Researcher: The target is ribonuclease HII from Rhodococcus opacus, an enzyme that cleaves the RNA in RNA-DNA hybrids. The site combines its N-terminal loop, the following helix and a nearby patch of strands and loops.

The target sequence is: MTSWPPRIVIRRSSGLRTMESALVRSGLGPVAGVDEAGRGACAGPLVVAACVLAPKPYPALARLDDSKKLTERTREELFPAITRLAVAWSVVSFPADEVDRMGVHVANIEGMRRAVAGLTTTPGYVLTDGFRVPGLPAPSLPVIGGDAAAACIAAASVLAKVSRDRVMVAMDETHPGYGFAIHKGYNTPAHLAALEVLGPCPEHRRSWSNVAALLHRVDNSSGSAR

The starting design, a 66-residue minibinder, is: MSKELEKQILEALKKGGAERVLPISNNDPNKFVVIATDKDGKSKFYIVTRKGEKEFDISFVANLNE

Predicted structure:
């Protein structure tokens, strides 16, 4: 059974600027790209970014057109270039307790709306990384794998990831022993081992199944220790 | 978008092999972001501009999905 409508997946051979340039040339710009970081982590914030790039070449951002995963070092180098060269950008964040309260999907969609609203330039079109987002101030197109298909989404992805990673590195200092600087709050063996020893801290997403299970065990132990 | 307009867009794209089209909404009543899929399931992304009754400028943007 072939599904309809078709998925919006752009071939990499089309180039990262092709979609944005076509939209701008047709009078549908400026174009904002939107992406998040930390949706799957069991600790730390959900971070969402939006970015508008001008319809011109950016040699300093050439590494966004990389067919391989960007390294942490490359993202850190791209971040200041993006913030200097972009027409507009915006980063918003939901701490772990807000993610728990809202639910991660609701927080992600709201974050995408807020990130776009925070842009100093009102977009004429919005490209989101894989999510349909109602309530945006402009028409939008969800692009699957958008960080590999559209430069404005790739730039937003770097902004969200670096911003979140910096929070997680700082968090390792305030909540030592979990390894946040390394695993960035994701569910790794090292993180699970630390959770067994230390229990959750306030930065853990208490609604996540592995964290909730530990809170149940801690409650039982506290009751036993009377 | 009306069914008549959607049919007109499909007809305009049939020479390129389109069998189905999905027009995506935008604020300009004469500009359409269109996904067109051929009989082999290969899709293309177009921007289509209406110039008059049954008259369209077609701009190919990118190949989709493979």
């Amino acid at each position: 059974m072939t599904s309809w409508p078709p998925r919006i997946v752009i071939r990499r051979s089309s180039g990262l600027r092709t979609m944005e340039s076509a939209l701008v040339r047709s009078g549908l710009g400026p174009v904002a790209g939107v992406d998040e970081a930390g949706r799957g982590a069991c600790a730390g914030p959900l971070v969402v970014a939006a970015c508008v790039l001008a319809p011109k070449p950016y040699p300093a951002l050439a590494r966004l057109d990389d067919s391989k995963k960007l390294t942490e070092r490359t993202r850190e180098e791209l971040f200041p270039a993006i913030t200097r060269l972009a027409v507009a950008w915006s980063v918003v964040s939901f701490p772990a307790d807000e993610v728990d309260r809202m639910g991660v999907h609701v927080a992600n969609i709201e974050g995408m709306r807020r990130a776009v609203a925070g842009l100093t330039t009102t977009p004429g079109y919005v490209l989101t990384d894989g999510f349909r987002v109602p309530g945006l101030p402009a028409p939008s197109l969800p692009v699957i794998g958008g960080d590999a298909a559209a430069a404005c989404i790739a730039a937003a992805s770097v902004l969200a990831k670096v911003s979140r990673d910096r929070v997680m590195v700082a968090m390792d200092e305030t909540h030592p022993g979990y390894g946040f600087a390394i695993h960035k709050g994701y569910n790794t063996p090292a993180h699970l081992a630390a959770l067994e020893v230390l229990g959750p801290c306030p930065e853990h997403r208490r609604s996540w199944s592995n964290v909730a299970a530990l809170l149940h065990r801690v409650d039982n132990s506290s009751g036993s220790a009377r | 978008m009306s069914k008549e307009l959607e049919k007109q867009i499909l007809e305009a794209l049939k020479k390129g092999g389109a069998e189905r089209v999905l027009p995506i909404s935008n604020n300009d009543p004469n500009k359409f972001v269109v996904i067109a899929t051929d009989k082999d399931g290969k899709s293309k992304f177009y921007i289509v501009t209406r110039k008059g009754e049954k008259e369209f400028d077609i701009s190919f943007v990118a190949n989709l999905n493979e």

How do they meet?

Modeller: Mainly through the binder's four strands. Its Phe45, Ile47 and Val61 rest against the target helix, Val33 meets target Tyr125, and its C-terminal end forms backbone hydrogen bonds with target Val9 and Arg11. Every structure here, like every gain, loss or neutral effect, is computed rather than measured.

Researcher: With that design as the baseline, what happens with V33L in strand 2 and I47R in strand 3?

Modeller: The candidate is predicted to bind worse, and has no reliable placement on the target. Leucine enlarges the side chain facing target Tyr125, while arginine puts a charge where isoleucine lies against target Ala22, Leu23 and Ser26. Either could spoil a close, largely nonpolar fit.

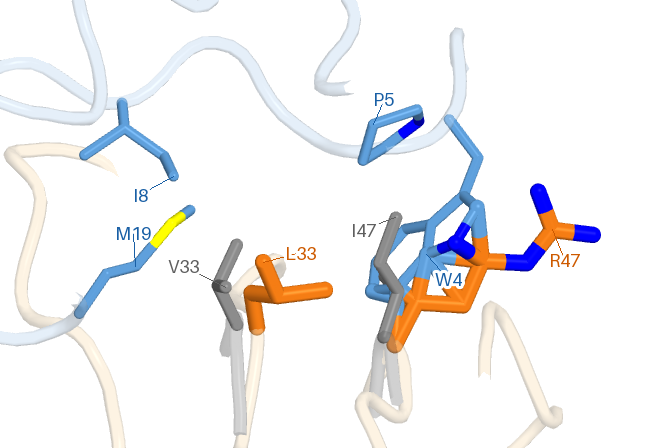
V33L and I47R near target Trp4, Pro5, Ile8 and Met19, with the old binder laid onto the new pose, old side chains gray, new ones orange and target residues blue. Throughout, dashed lines are the polar contacts of just the one model drawn; the text counts only contacts that most of the models share.

Researcher: What about R20N, in strand 1?

Modeller: It is predicted to be damaging. Binder Arg20 lies against target Trp4, and asparagine may be too short to cover that aromatic ring. The new pose is too uncertain to confirm this.

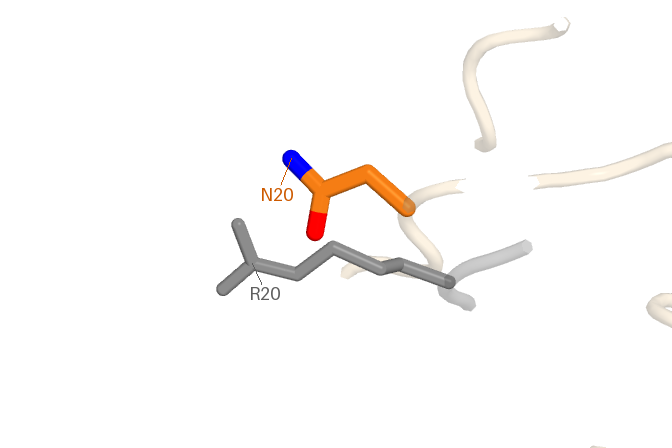
R20N, with the old binder overlaid on the new pose.

Researcher: And N63D, in strand 4?

Modeller: That is predicted to be tolerated, leaving the baseline unchanged. The backbone hydrogen bond to target Arg11 disappears and the pose shifts. Binder Arg20 and Leu22 leave target Trp4, but binder Lys15 reaches it, and contacts form with target Leu28 and Leu141. These exchanges may cancel out.

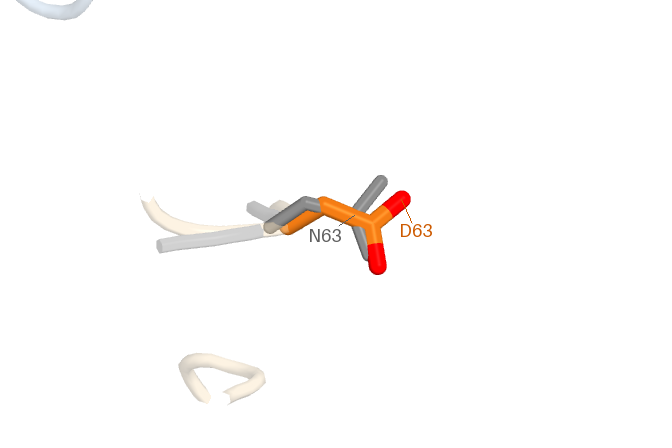
N63D, with the old binder superimposed on the new pose.

Researcher: How do V21E in strand 1 and E66Y at the C-terminus fare?

Modeller: This candidate is expected to be a weaker binder, with no dependable pose. Binder Val21 only grazes target Trp4, whereas binder Glu66 forms a salt bridge with target Arg11. Tyrosine cannot keep that charge pair, and glutamate may suit the strand less well than valine.

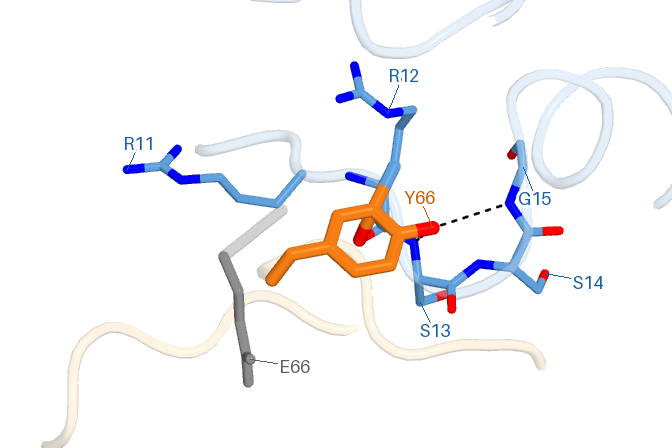
E66Y near target Arg11, Arg12 and Ser14, with the old binder overlaid on the new pose.

Researcher: Suppose the loop substitution N26T comes with I47R and, in strand 4, S59E.

Modeller: The combination is predicted to bind worse, and its position is unresolved. In the baseline, binder Asn26 touches target Pro139 and binder Ser59 has no lasting partner. Arginine against the target helix is again a suspect, though its effect is not isolated.

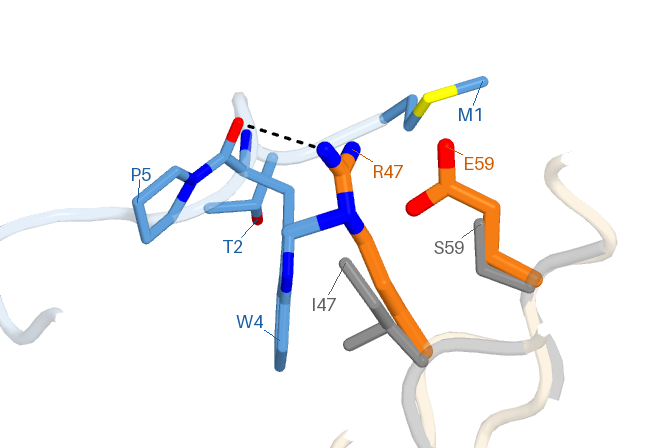
I47R and S59E near target Thr2, Trp4 and Pro5, with the old binder overlaid on the new pose.

Researcher: What does L22M do in strand 1?

Modeller: Predicted binding is about the same, so the baseline stays. Methionine, also hydrophobic, keeps leucine's contacts with target Trp4 and Pro5. Meanwhile binder Asn26 trades target Pro139 for Leu28 and a hydrogen bond to Tyr125.

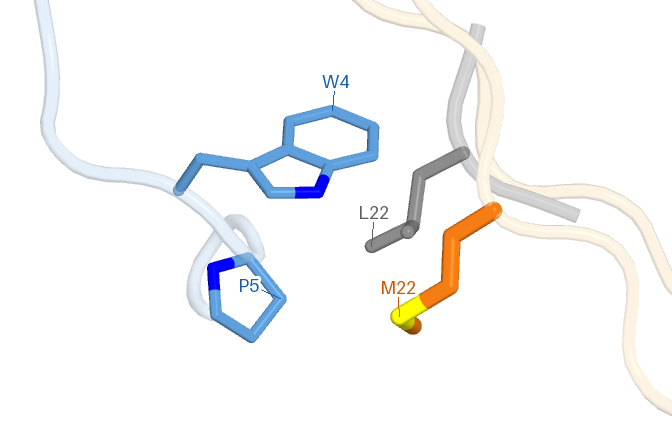
L22M beside target Trp4 and Pro5.

Researcher: And I9L, in the binder's helix, together with R20N?

Modeller: A weaker binder is expected, without a trustworthy pose. Binder Ile9 makes no consistent target contact. Shortening the side chain against target Trp4 could be explanation enough, since R20N is also unfavorable alone.

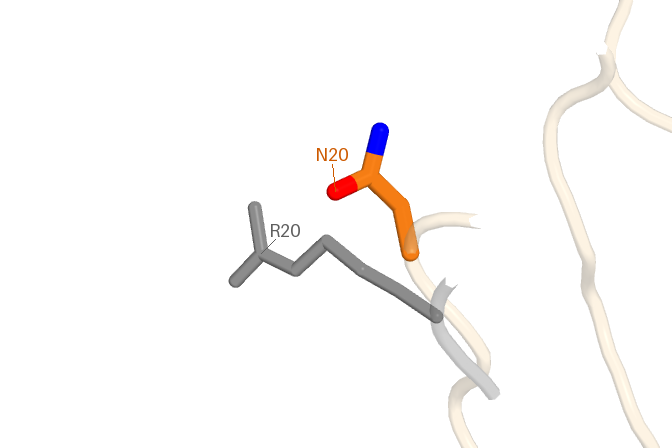
R20N in this candidate, with the old binder overlaid on the new pose.

Researcher: What about two loop aspartates, N26D and N65D?

Modeller: Together they are predicted to be damaging, and the binding geometry is uncertain. Binder Asn26 meets target Pro139, and binder Asn65 pairs its backbone with target Val9. Aspartate is similar in size, so added charge or the lost side-chain hydrogen-bond donor may matter at either position.

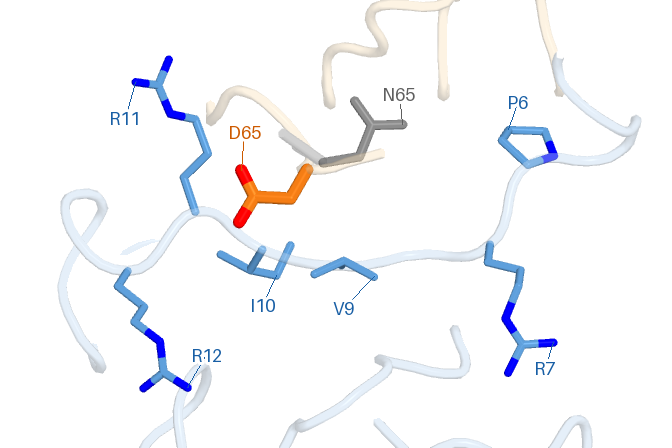
N65D near target Arg7, Val9, Ile10 and Arg11.

Researcher: How does a candidate with K31Y and F45I in the sheet and L64F in the tail compare?

Modeller: It is predicted to bind worse, with no clear docking arrangement. Binder Lys31 hydrogen-bonds to the backbone of target Ser26, binder Phe45 spans target Met19 and Leu141, and binder Leu64 skims target Val9 and Ile10. Losing the ring at 45 could leave a hydrophobic gap, but the three effects cannot be separated.

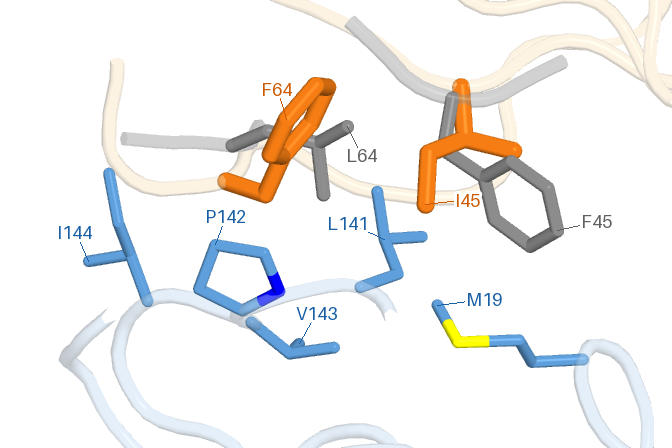
L64F and F45I with target Met19, Leu141 and Val143, the old binder overlaid on the new pose.

Researcher: What happens with I24D in strand 1 plus N26T?

Modeller: This candidate is expected to be a far stronger binder and becomes the baseline. Binder position 24 gives up target Leu141 and only brushes Ser140, while position 26 moves from target Pro139 to Leu28. Binder Leu22 also loses target Pro5. Threonine's methyl group may suit the leucine, but these contacts do not explain so large a gain, and neither substitution can take sole credit.

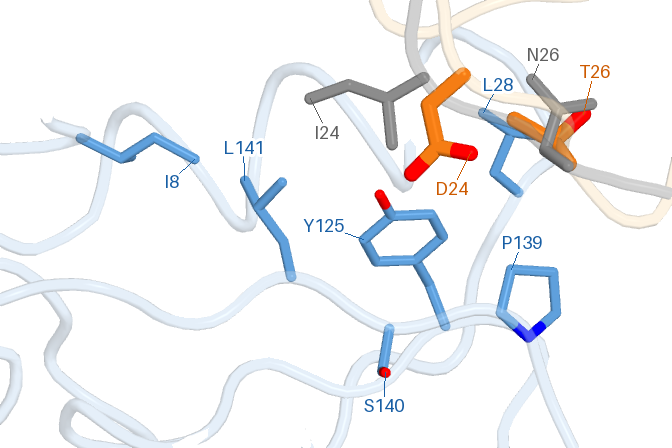
N26T and I24D among target Leu28, Tyr125, Pro139, Ser140 and Leu141.

Researcher: On that baseline, what do S25Y and K31I in the sheet and N65S in the tail do?

Modeller: They are predicted to be slightly advantageous, and all three carry forward. Binder Tyr25, like serine, hardly reaches target Pro139. Binder Ile31 loses the hydrogen bond to target Ser26 but keeps Leu28, a plausible hydrophobic match. Binder Ser65 retains backbone pairing with target Val9 while releasing Arg11. Target Trp4 gains a hydrogen bond from binder Asp24 and loses binder Arg20. Which change helps is unclear.

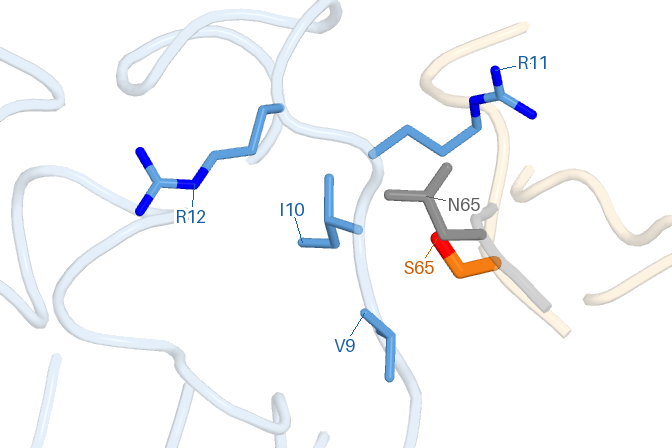
N65S beside target Val9, Ile10 and Arg11.

Researcher: What about S59E alone?

Modeller: The candidate is predicted to bind better and is the new baseline. Where serine has no steady partner, the longer, negatively charged glutamate forms a salt bridge with Arg25 on the target helix, which probably explains the gain. Its earlier companions, or the earlier background, may have masked that benefit.

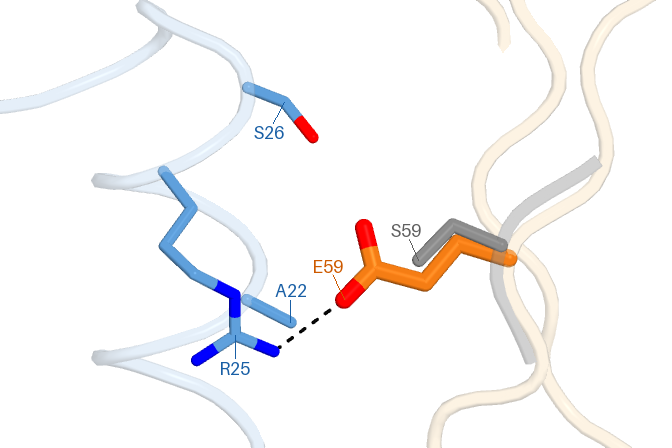
S59E with target Ala22, Arg25 and Ser26.

Researcher: And V33L alone?

Modeller: A far weaker binder is expected. Leucine keeps target Tyr125 and adds Trp4 and Leu23, while binder Ser65 loses its packing against target Val9. More contacts need not mean a better fit: the larger side chain may wedge the surfaces out of alignment, and valine generally suits strands better.

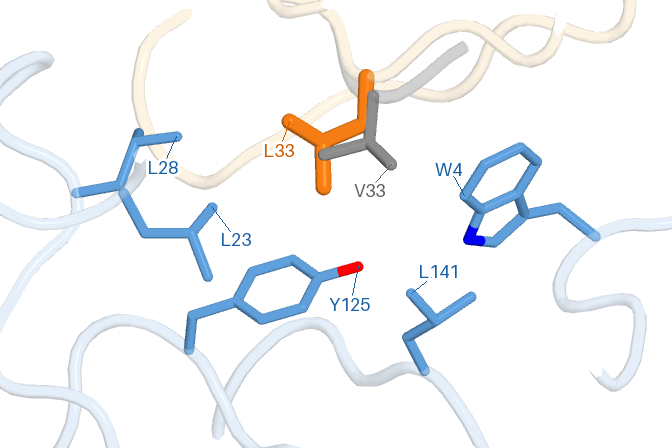
V33L among target Trp4, Leu23, Leu28, Tyr125 and Leu141.

Researcher: How does I31L, in the same strand, fare?

Modeller: It is predicted to be severely damaging. Leucine still meets target Leu28 and adds Ser26. Farther away, target Arg11 gains a hydrogen bond involving binder Leu64, but also comes close to the like-charged binder Lys42. That repulsion or the altered side-chain branching may contribute, though neither clearly accounts for the size of the loss.

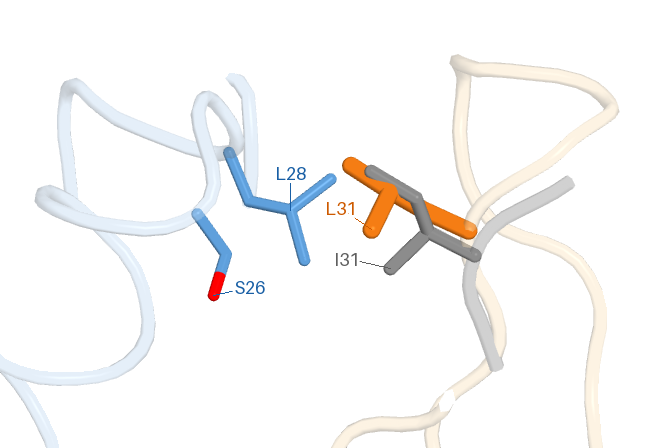
I31L beside target Ser26 and Leu28.

Researcher: What about V21W with E59Q?

Modeller: This pair is predicted to bind far worse. Tryptophan, like valine, scarcely touches target Trp4. Glutamine replaces the salt bridge to target Arg25 with a hydrogen bond to Ser26. Binder Leu64 loses target Ile10, although gains elsewhere include a salt bridge from binder Asp24 to target Arg132. Losing the charge at 59 probably hurts, but the bulky tryptophan may too.

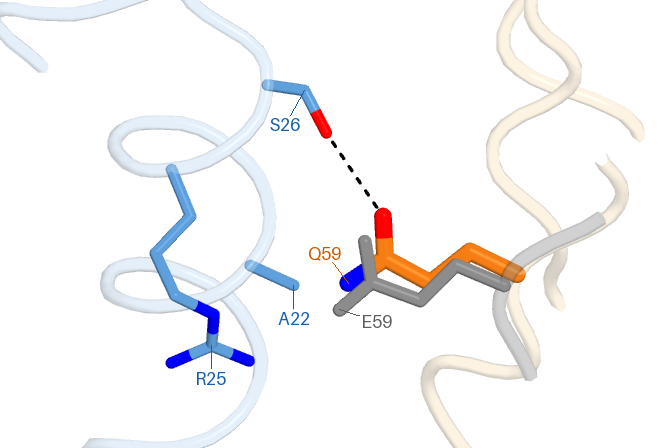
E59Q with target Ala22, Arg25 and Ser26.

Researcher: And L22Y, Y25I and N27V, along strand 1 and its following loop?

Modeller: The candidate is expected to be a much weaker binder. Binder Tyr22 keeps target Trp4 and adds Thr2, while binder Ile25 still grazes target Pro139 and binder Val27 still rests on it. Hydrogen bonds to target Trp4 and Arg11 appear elsewhere, so the contacts leave this loss unexplained.

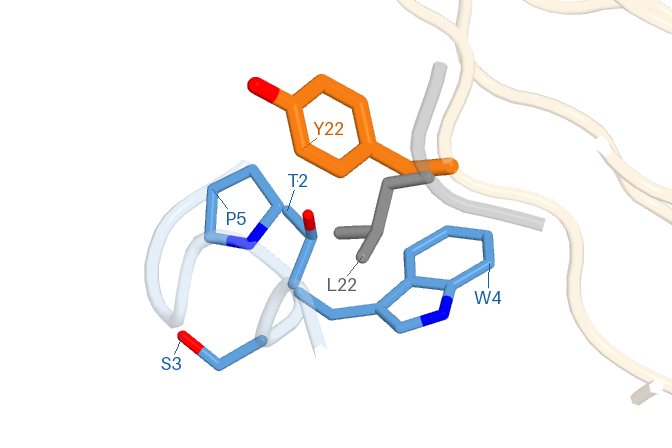
L22Y near target Thr2, Ser3, Trp4 and Pro5.

Researcher: What does S65D do in the tail?

Modeller: It is predicted to be tolerated, with no real gain, so the baseline keeps serine. Aspartate preserves the backbone bond to target Val9 and adds a salt bridge to Arg11, alongside new contacts elsewhere with target Trp4, Pro5 and Gly124. The charge pair may only repay the cost of shedding water.

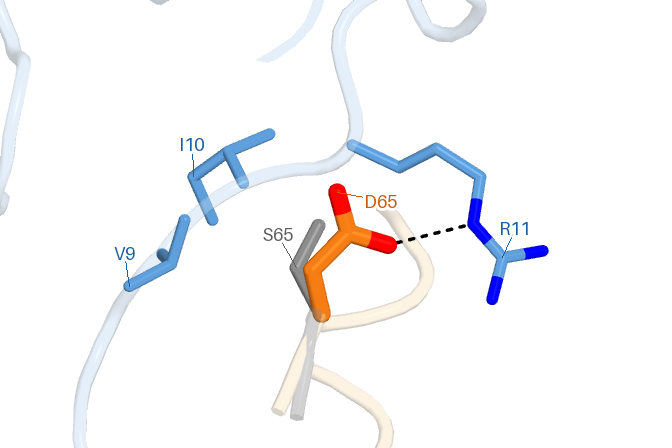
S65D beside target Val9, Ile10 and Arg11.

Researcher: How about N27D, I47R and S65N together?

Modeller: They are predicted to be highly damaging, leaving no credible pose. Aspartate adds charge where binder Asn27 meets target Pro139, and position 65 regains its starting residue opposite target Val9. Every candidate containing I47R fares worse, suggesting that the patch around target Ala22 and Leu23 accommodates arginine poorly.

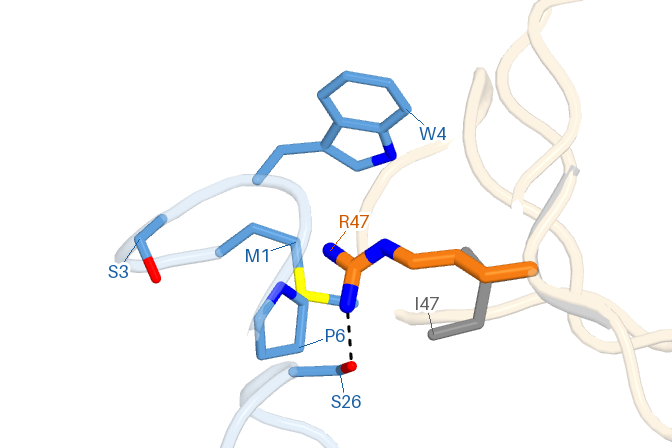
I47R near target Trp4, Pro6 and Ser26, with the old binder overlaid on the new pose.

Researcher: And R20Y, Y25D and I47Q, all in the sheet?

Modeller: That candidate is predicted to bind far worse, and its placement is uncertain. It alters the binder's contact with target Trp4, adds charge near target Pro139 and puts a polar amide against the target helix. Losing hydrophobic binder Ile47 fits the earlier pattern, though any of the three could contribute.

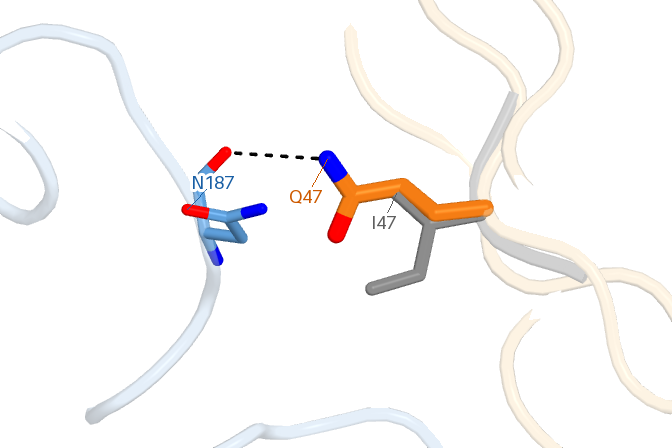
I47Q near target Asn187, with the old binder overlaid on the new pose.

Researcher: Which design is best overall?

Modeller: The one carrying I24D, S25Y, N26T, K31I, S59E and N65S. It is expected to be a far stronger binder than the start, and its interface is predicted with confidence.

Its sequence is: MSKELEKQILEALKKGGAERVLPDYTNDPNIFVVIATDKDGKSKFYIVTRKGEKEFDIEFVANLSE

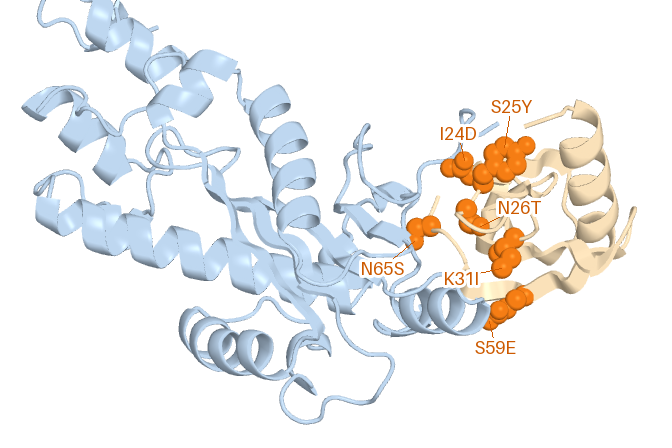
The whole final complex, with the target pale blue, the binder pale orange and side chains that differ from the start as orange spheres.

Researcher: What does this target want from a binder?

Modeller: The predictions favor a closely fitted hydrophobic sheet. Binder Phe45 covers target Met19 and Leu141, while binder Ile47 and Val61 meet the target helix around Ala22. Beta-branched binder Ile31 and Val33 suit target Leu28 and Tyr125 respectively. At the edge, they favor glutamate at binder position 59, opposite target Arg25, and the binder pair Asp24 and Thr26.

Along the target's N-terminal loop, they favor binder Arg20 and a hydrophobic leucine or methionine at 22 against target Trp4. Binder Leu64 meets target Ile8 and Ile10, flanked by backbone pairing from binder positions 63 and 65, where small polar side chains serve.

They disfavor leucine at binder position 31 or 33, asparagine at 20 and, judging only from combined substitutions, arginine or glutamine at 47. Extra contacts alone do not reliably improve predicted binding.